A minibinder against an AraC-type DNA-binding protein

The surface covered by the binder ran along the target's N-terminal strands and across the helices beside them, a mixture of open backbone edges and hydrophobic side chains. The target was an AraC-type DNA-binding protein from Actinomycetes, possibly just one domain of it. All the structures and binding effects here came from computation, and none was measured.

The target sequence: MISGTYQMRGEISSRLLSALPPVLVLAGDAWSSPLPALLSDEIVRDEPGQEVVLDRLLDLLLIAVLRTWFARPEAAAPGWYAAQADPVVGPALRLLHDDPAHPWTVADPAARTGVSRAALGRRFTDLVGEPPMAYLTGWRLSLAADLLREPDATVASVARKVGYGSPFALSAAFKRVRGVSPQQHRERAAAAC

The starting binder, 63 residues long: GPSFDDEDPDANVIILDLDDDGTIVIEVRIAPDDRAALAALPAAPPPGLETLLRRPDRKTIRV

Predicted complex (target, then binder):
């Protein structure tokens, strides 16, 4: 038996975890993977590097289990899983996630995925539930909320990192969407330590 | 022995258990303040699964 505990702070991780059931069980006969056997073998080896190998094997197992859960043929895949796997929307999501500070328009992801702006907009909205630029705004603000937790963060530095042209632009958008200023959010996060 | 670091109330937690019969249990807990904050925001799809591995503040393994 082996157990791994992953602790994460902030909204980006909580948004991902809210898409999972509170408890997920895969019985040993319900799926097939070499990873459990590899873990069992490594546990008994007692060789140099064992801890690093177990660490990496647990990470692989976590991802494999979640992929199995979301790909189950008996249950309809959640809409967001289909979006991540879509040959157009998946790459568009990765572009927005990887460089949120870039001055995106819908044209850029559309060109990179080989479809028209209208086609990307419709396909993205159908699978994701909102237009690409609205999604980007939410992503930038969730990332900003997490970055503001860092002790050395300033509203100005966070604005640059997430793609707002000034601390005032970030503050206005942050307050409009979240109901509190970046300063108020930071004070609440510091008190919750 | 137990550590107060194991009980961070502000952390989101995933526990992955592999038992001896090959059964896997994943338990997911979301910090209460983050759950309330998410309820006030527009629904949106989660980021990709790779985020689980790029963001852990702490990871512990028990054999």

In this design, the binder's first and third strands paired with opposite edges of the target strand spanning I2 to M8, while its second strand paired with target V23 to L26. Binder helices and loops lay against the neighbouring target helices. Each round mutated the best design so far, which we will call the reference, and was compared with it.

In the first round, the binder with L53K+R62S was predicted to underperform the reference by a wide margin. L53, in the binder's second helix, had rested against target D59 and I63, but lysine found no lasting partner, even with that aspartate nearby. Serine 62 kept the backbone hydrogen bond to target S3. The lost hydrophobic contact was the likelier cause, though neither mutation was tried alone.

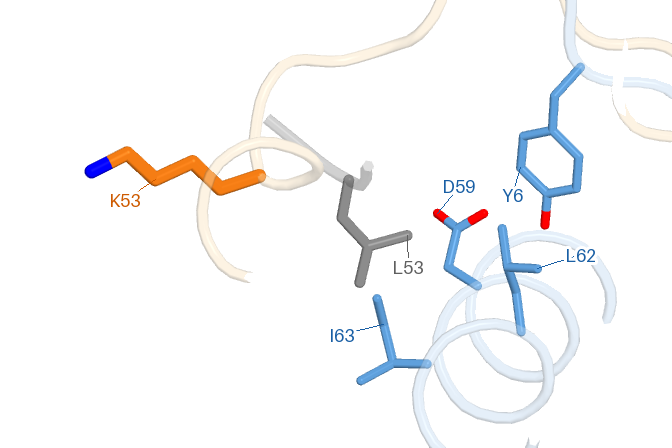
L53K beside target Y6, D59, L62 and I63, with the old side chain gray, the new one orange and target residues blue. Throughout, dashed lines are the polar contacts of just the one model drawn; only those that persist from model to model count as bonds in the text.

Once D8P+A44R was made, the binder was expected to grip the target far more loosely. Binder D8 had formed a salt bridge with target R9, while A44, in another loop, only grazed target R15 and E130. Proline could not supply that charge, and arginine added bulk and positive charge near R15. Either might have mattered, but the variant could not be placed reliably.

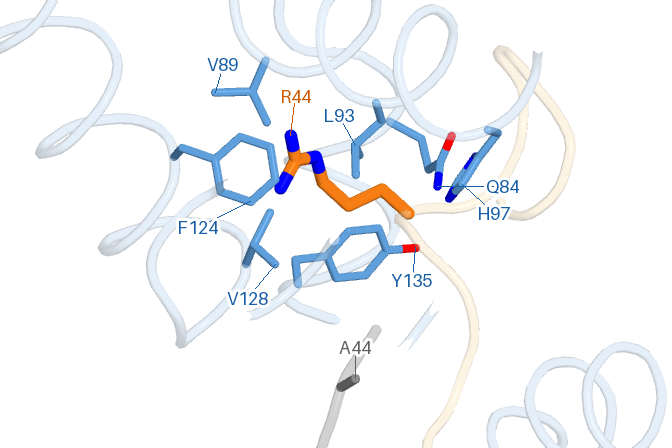
A44R overlaid on the earlier pose, with target residues including Q84, H97 and Y135.

Given K59M+R62T, the variant was expected to fall far short of the reference. K59, on the binder's third strand, had made salt bridges to target D55 and D59 and a hydrogen bond to target Y6. Methionine lay against Y6, D55 and L58 but lost the polar bonds, while threonine 62 kept its backbone link to target S3. Removing a positive charge from this acidic patch seemed the best explanation, although R62T could have contributed.

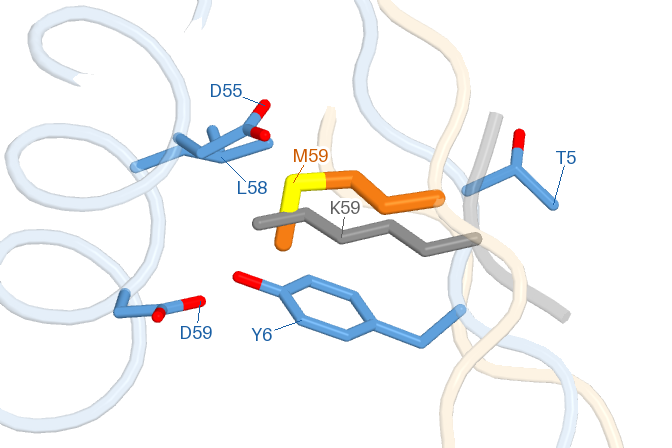
K59M with target T5, Y6, D55, L58 and D59.

Next, L52F+I61F probably left the binder binding less tightly, by the model's estimate. At binder position 52, phenylalanine kept target M8 and L16 and added L17 and L62. At 61, the ring gave up target I2 and L58 and sat against E51, L54 and D55. It may have been too large for the isoleucine's niche, but the two effects could not be separated.

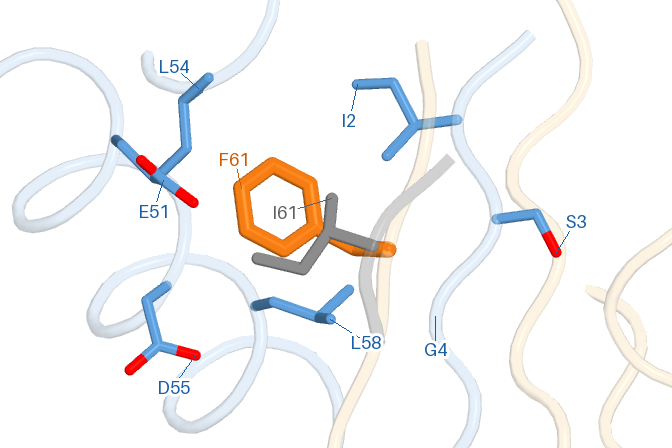
I61F with target residues including I2, E51, L54, D55 and L58.

D57S pushed predicted binding basically nowhere. The aspartate, on the binder's third strand, had hydrogen-bonded to the backbone of target Q7 and R9 and touched M8. Serine merely brushed that stretch. Small gains elsewhere, such as binder I14 meeting target Y6, may have compensated. The reference stayed.

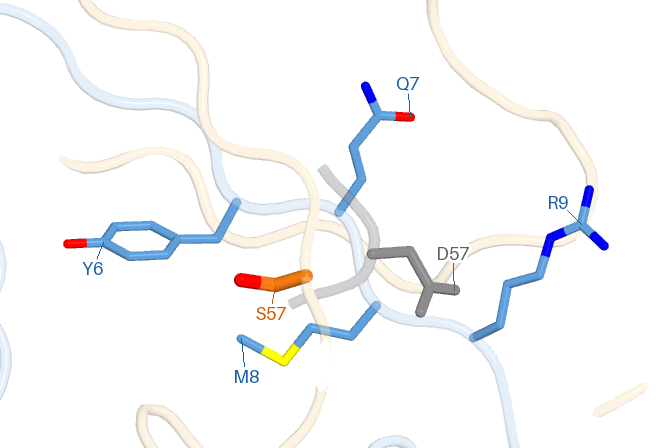
D57S with target Y6, Q7, M8 and R9.

As a result of G48T+R58N, predicted affinity was neither gained nor lost. Threonine gave the binder's loop new contacts with target Q84 and H97. Asparagine 58 lost the arginine's side-chain contact with target Q7 but preserved the backbone hydrogen bond. The changes either offset each other or mattered little, and neither was kept.

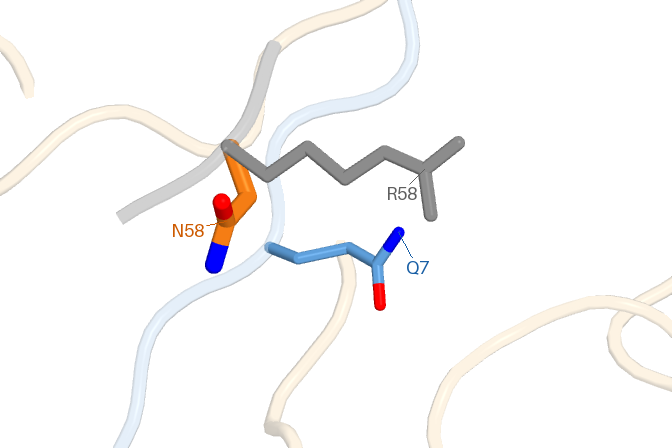
R58N beside target Q7.

The binder with D17T was predicted to outbind the reference. On the binder's first strand, aspartate had hydrogen-bonded to target S3, whereas threonine nestled against both M1 and S3. Threonine suits a beta strand and has no charge to desolvate, which may have outweighed the lost bond. This variant became the reference.

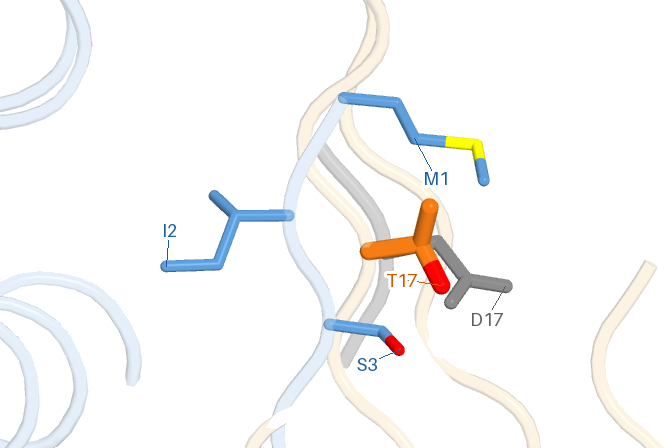
D17T with target M1, I2 and S3.

Once E27N+P47L was made, the modelled grip became much looser. E27, on the binder's second strand, had only skimmed target P22, while P47 had lain against target I12 and W139. The proline may have held its loop in a useful shape, but without a trustworthy model of the complex, the loss could not be assigned.

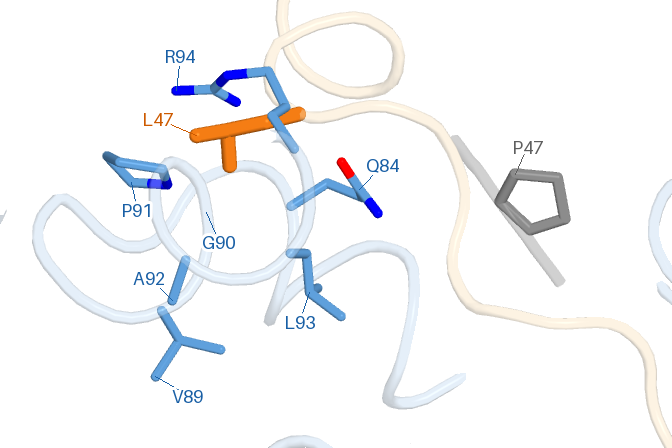
P47L superimposed on the earlier pose, with target residues including Q84, V89 and L93.

Given L41N+P56A, the variant was expected to fall well short of the reference. Binder L41 had leaned on target R178, and the polar asparagine held no stable contact. Alanine 56 touched target M8, but binder D57 next door lost its contact with target R9. Both a lost hydrophobic contact and a looser loop were plausible causes.

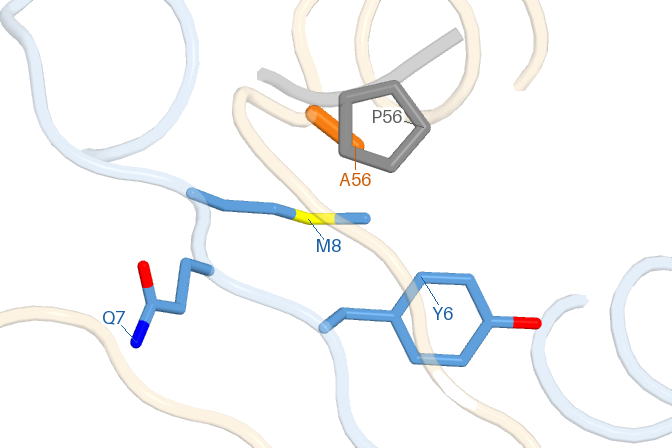
P56A with target Y6, Q7 and M8.

In the model, G22E+E27K probably left the binder binding far less tightly. Neither original residue, both on the binder's second strand, had made much contact, yet the whole pose moved. K27 now paired through its backbone with target G4 and Y6, previously partners of the first strand, while binder N12 lost its pairing with target M8. The rearranged sheet was apparently a poor substitute.

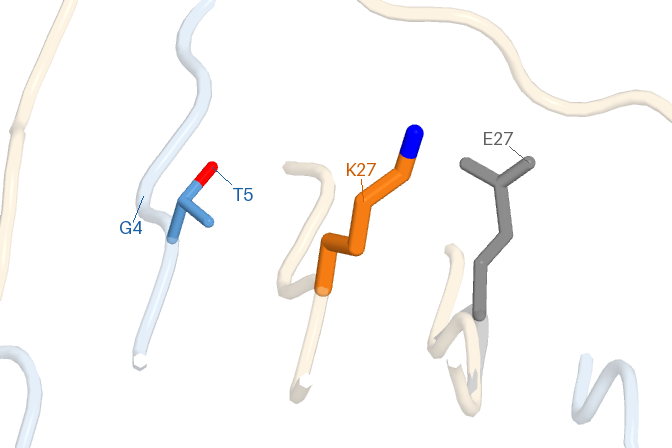
E27K with target G4 and T5, the old binder laid onto the new pose.

I24V moved predicted binding essentially nowhere. On the binder's second strand, valine kept the backbone bond to target L26 and the contacts with target W31, L61 and V65. This hydrophobic patch seemed content with either branched side chain, and the reference retained isoleucine.

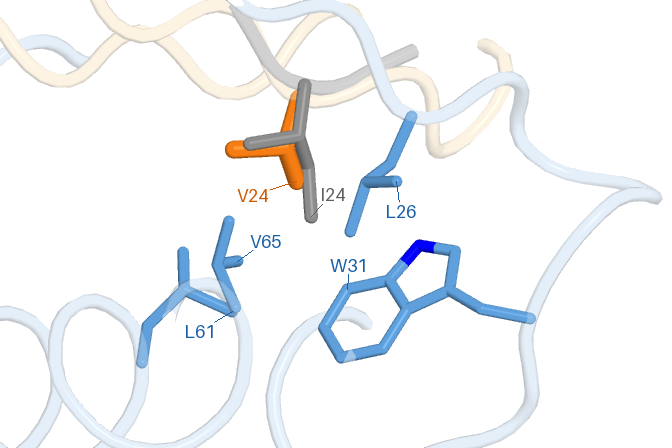
I24V with target L26, W31, L61 and V65.

As a result of P46F, computed affinity was about unchanged. The binder's loop proline had touched target R15, L16 and W80. Phenylalanine kept W80, left the other two, and reached target residues including A83, L93, V128 and Y135, with new backbone hydrogen bonds as well. The longer list of contacts brought no predicted advantage, perhaps because the loop had traded one seat for another. Proline stayed.

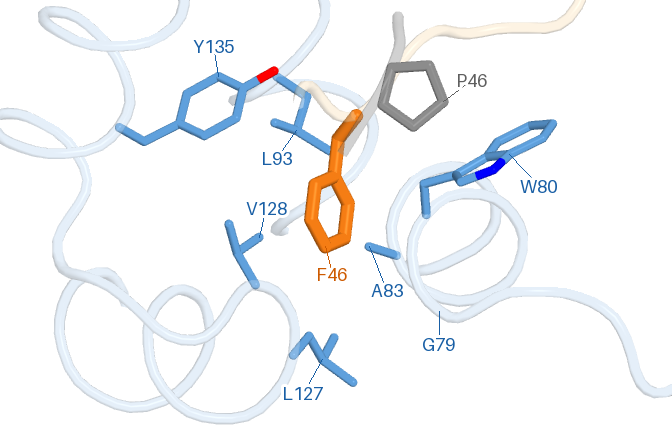
P46F with target residues including W80, A83, L93, V128 and Y135.

The binder with I15N was predicted to match the reference. On the binder's first strand, a nonpolar contact with target T5 became a hydrogen bond to the same residue. Threonine offers both a methyl and a hydroxyl, so it could plausibly serve either partner. The mutation was not carried forward.

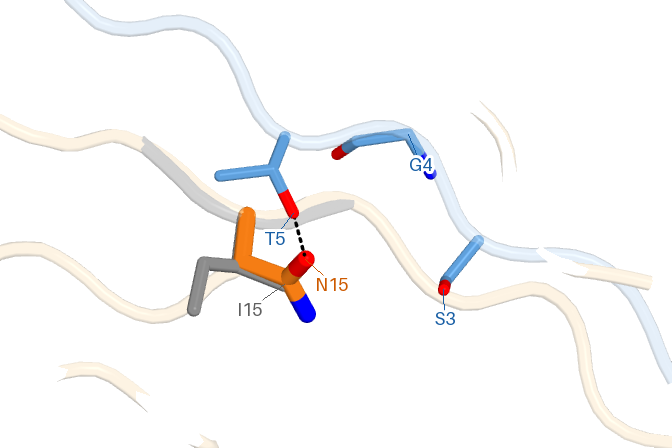
I15N with target S3, G4 and T5.

Once D10V was made, the binder was expected to hold the target much more loosely. This loop aspartate had been only faintly in touch with target R9, A192 and C193, yet the variant had no dependable placement. The contacts did not explain it. The aspartate might have shaped the turn into the binder's first strand.

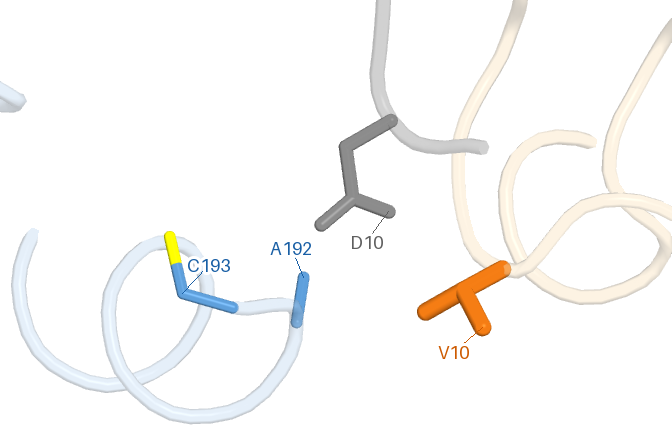
D10V overlaid on the earlier pose, with target A192 and C193.

Given L18N+A44K, predicted binding fell far below that of the reference. Binder L18 had paired with the backbone of target I2 and tucked its side chain among target I2, P36 and L39, an unwelcoming place for an amide. However, A44K again put a positive charge near target R15. The variant's position was too uncertain to distinguish these explanations.

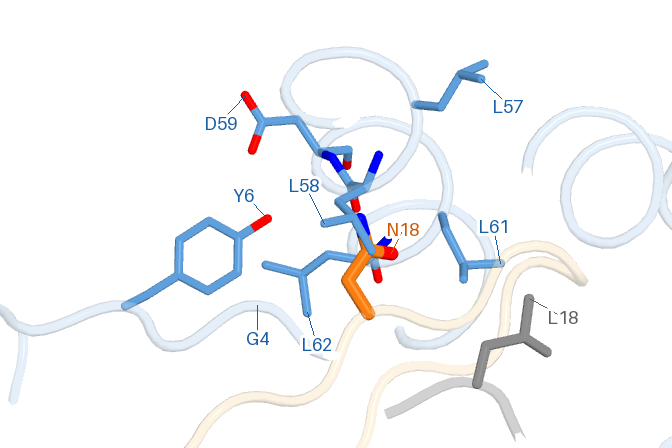
L18N superimposed on the earlier pose, with target residues including Y6, L58, L61 and L62.

According to the model, V13M+P56V probably left the binder binding more tightly. Methionine, on the binder's first strand, touched target Q7 as valine had. At 56, valine settled against target Y6 and M8, which proline had scarcely reached, and binder L53 gained contact with Y6. Alanine there had reached only M8, so the larger side chain may have fitted better, though V13M could share the credit. Both mutations entered the reference.

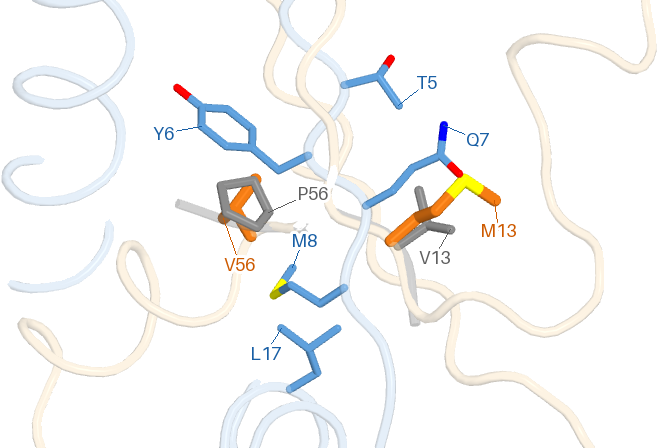
V13M+P56V with target T5, Y6, Q7, M8 and L17.

L53I+I61V pushed predicted binding upward. Binder I53 held on to target D59 and I63 while letting go of Y6. Binder V61 kept target I2 and L58 and withdrew from the charged D55. Compact hydrophobic groups seemed to suit sites where lysine and phenylalanine had lost such contacts, but the gain belonged to the pair, which joined the reference.

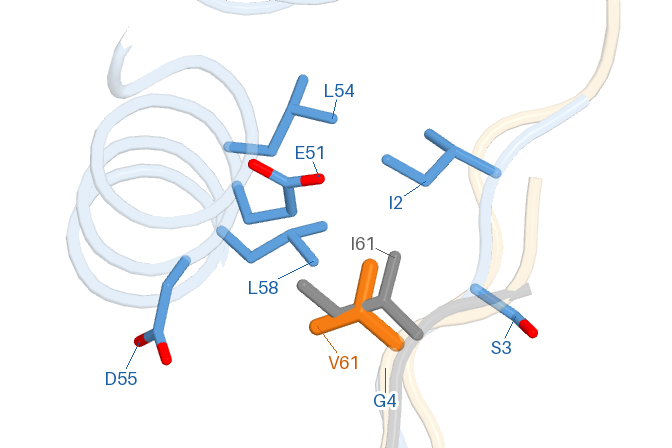
I61V with target residues including I2, D55 and L58.

As a result of I26M, a great deal of predicted affinity was lost. I26, on the binder's second strand, had paired with the backbone of target L24 and pressed into target L62, V65 and L66. Methionine is also hydrophobic, but longer and unbranched, so shape or strand preference may have mattered. No reliable complex emerged to show which.

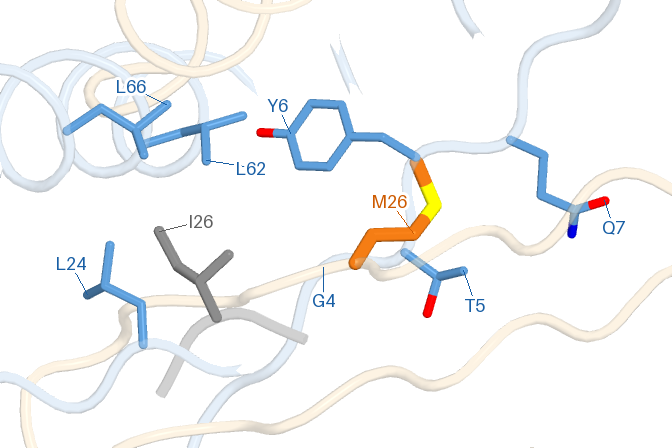
I26M overlaid on the earlier pose, with target residues including L24, L62 and L66.

The best design overall therefore carried V13M+D17T+L53I+P56V+I61V. It was predicted to bind far better than the start, and its interface was modelled with confidence.

Its sequence: GPSFDDEDPDANMIILTLDDDGTIVIEVRIAPDDRAALAALPAAPPPGLETLIRRVDRKTVRV

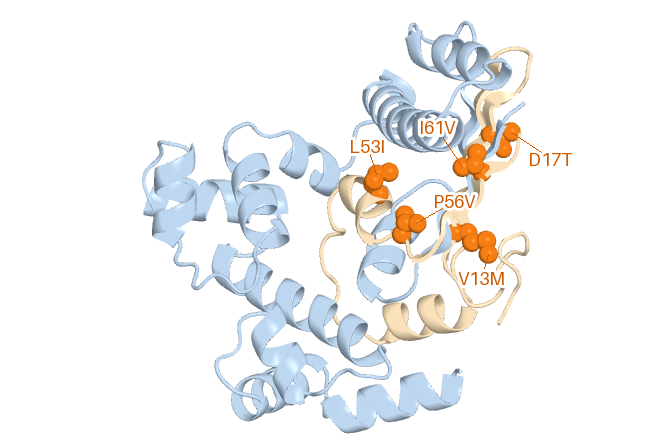
The whole final complex, with the target pale blue, the binder pale orange and the side chains that differ from the start as orange spheres.

So what did this target want? The predictions favored a binder that clasped both edges of the target's I2 to M8 strand and also paired with target P22 to L26. On that framework, binder I14, L16, L18, I24, I26 and V28 covered the hydrophobic surface formed by target residues such as L17, L39, L61, L62, V65 and L66. Position 24 accepted valine, whereas 26 preferred isoleucine to methionine. Threonine beat aspartate at 17, and 15 could be polar or nonpolar.

With less certainty, because these mutations came in pairs, the predictions favored compact, branched hydrophobic residues at binder positions 53, 56 and 61, and a lysine at 59 facing target D55 and D59. They also supported keeping binder D8 opposite target R9, along with L41 and P47 in the loop across the target's helices.

They argued against valine in place of binder D10 and, more tentatively, against polar replacements at 18, 41 or 53, an aromatic ring at 61, positive charge at 44, and changes at 22, 27 or 62. Lightly contacting residues were not always free to change, and extra contacts alone did not ensure tighter predicted binding.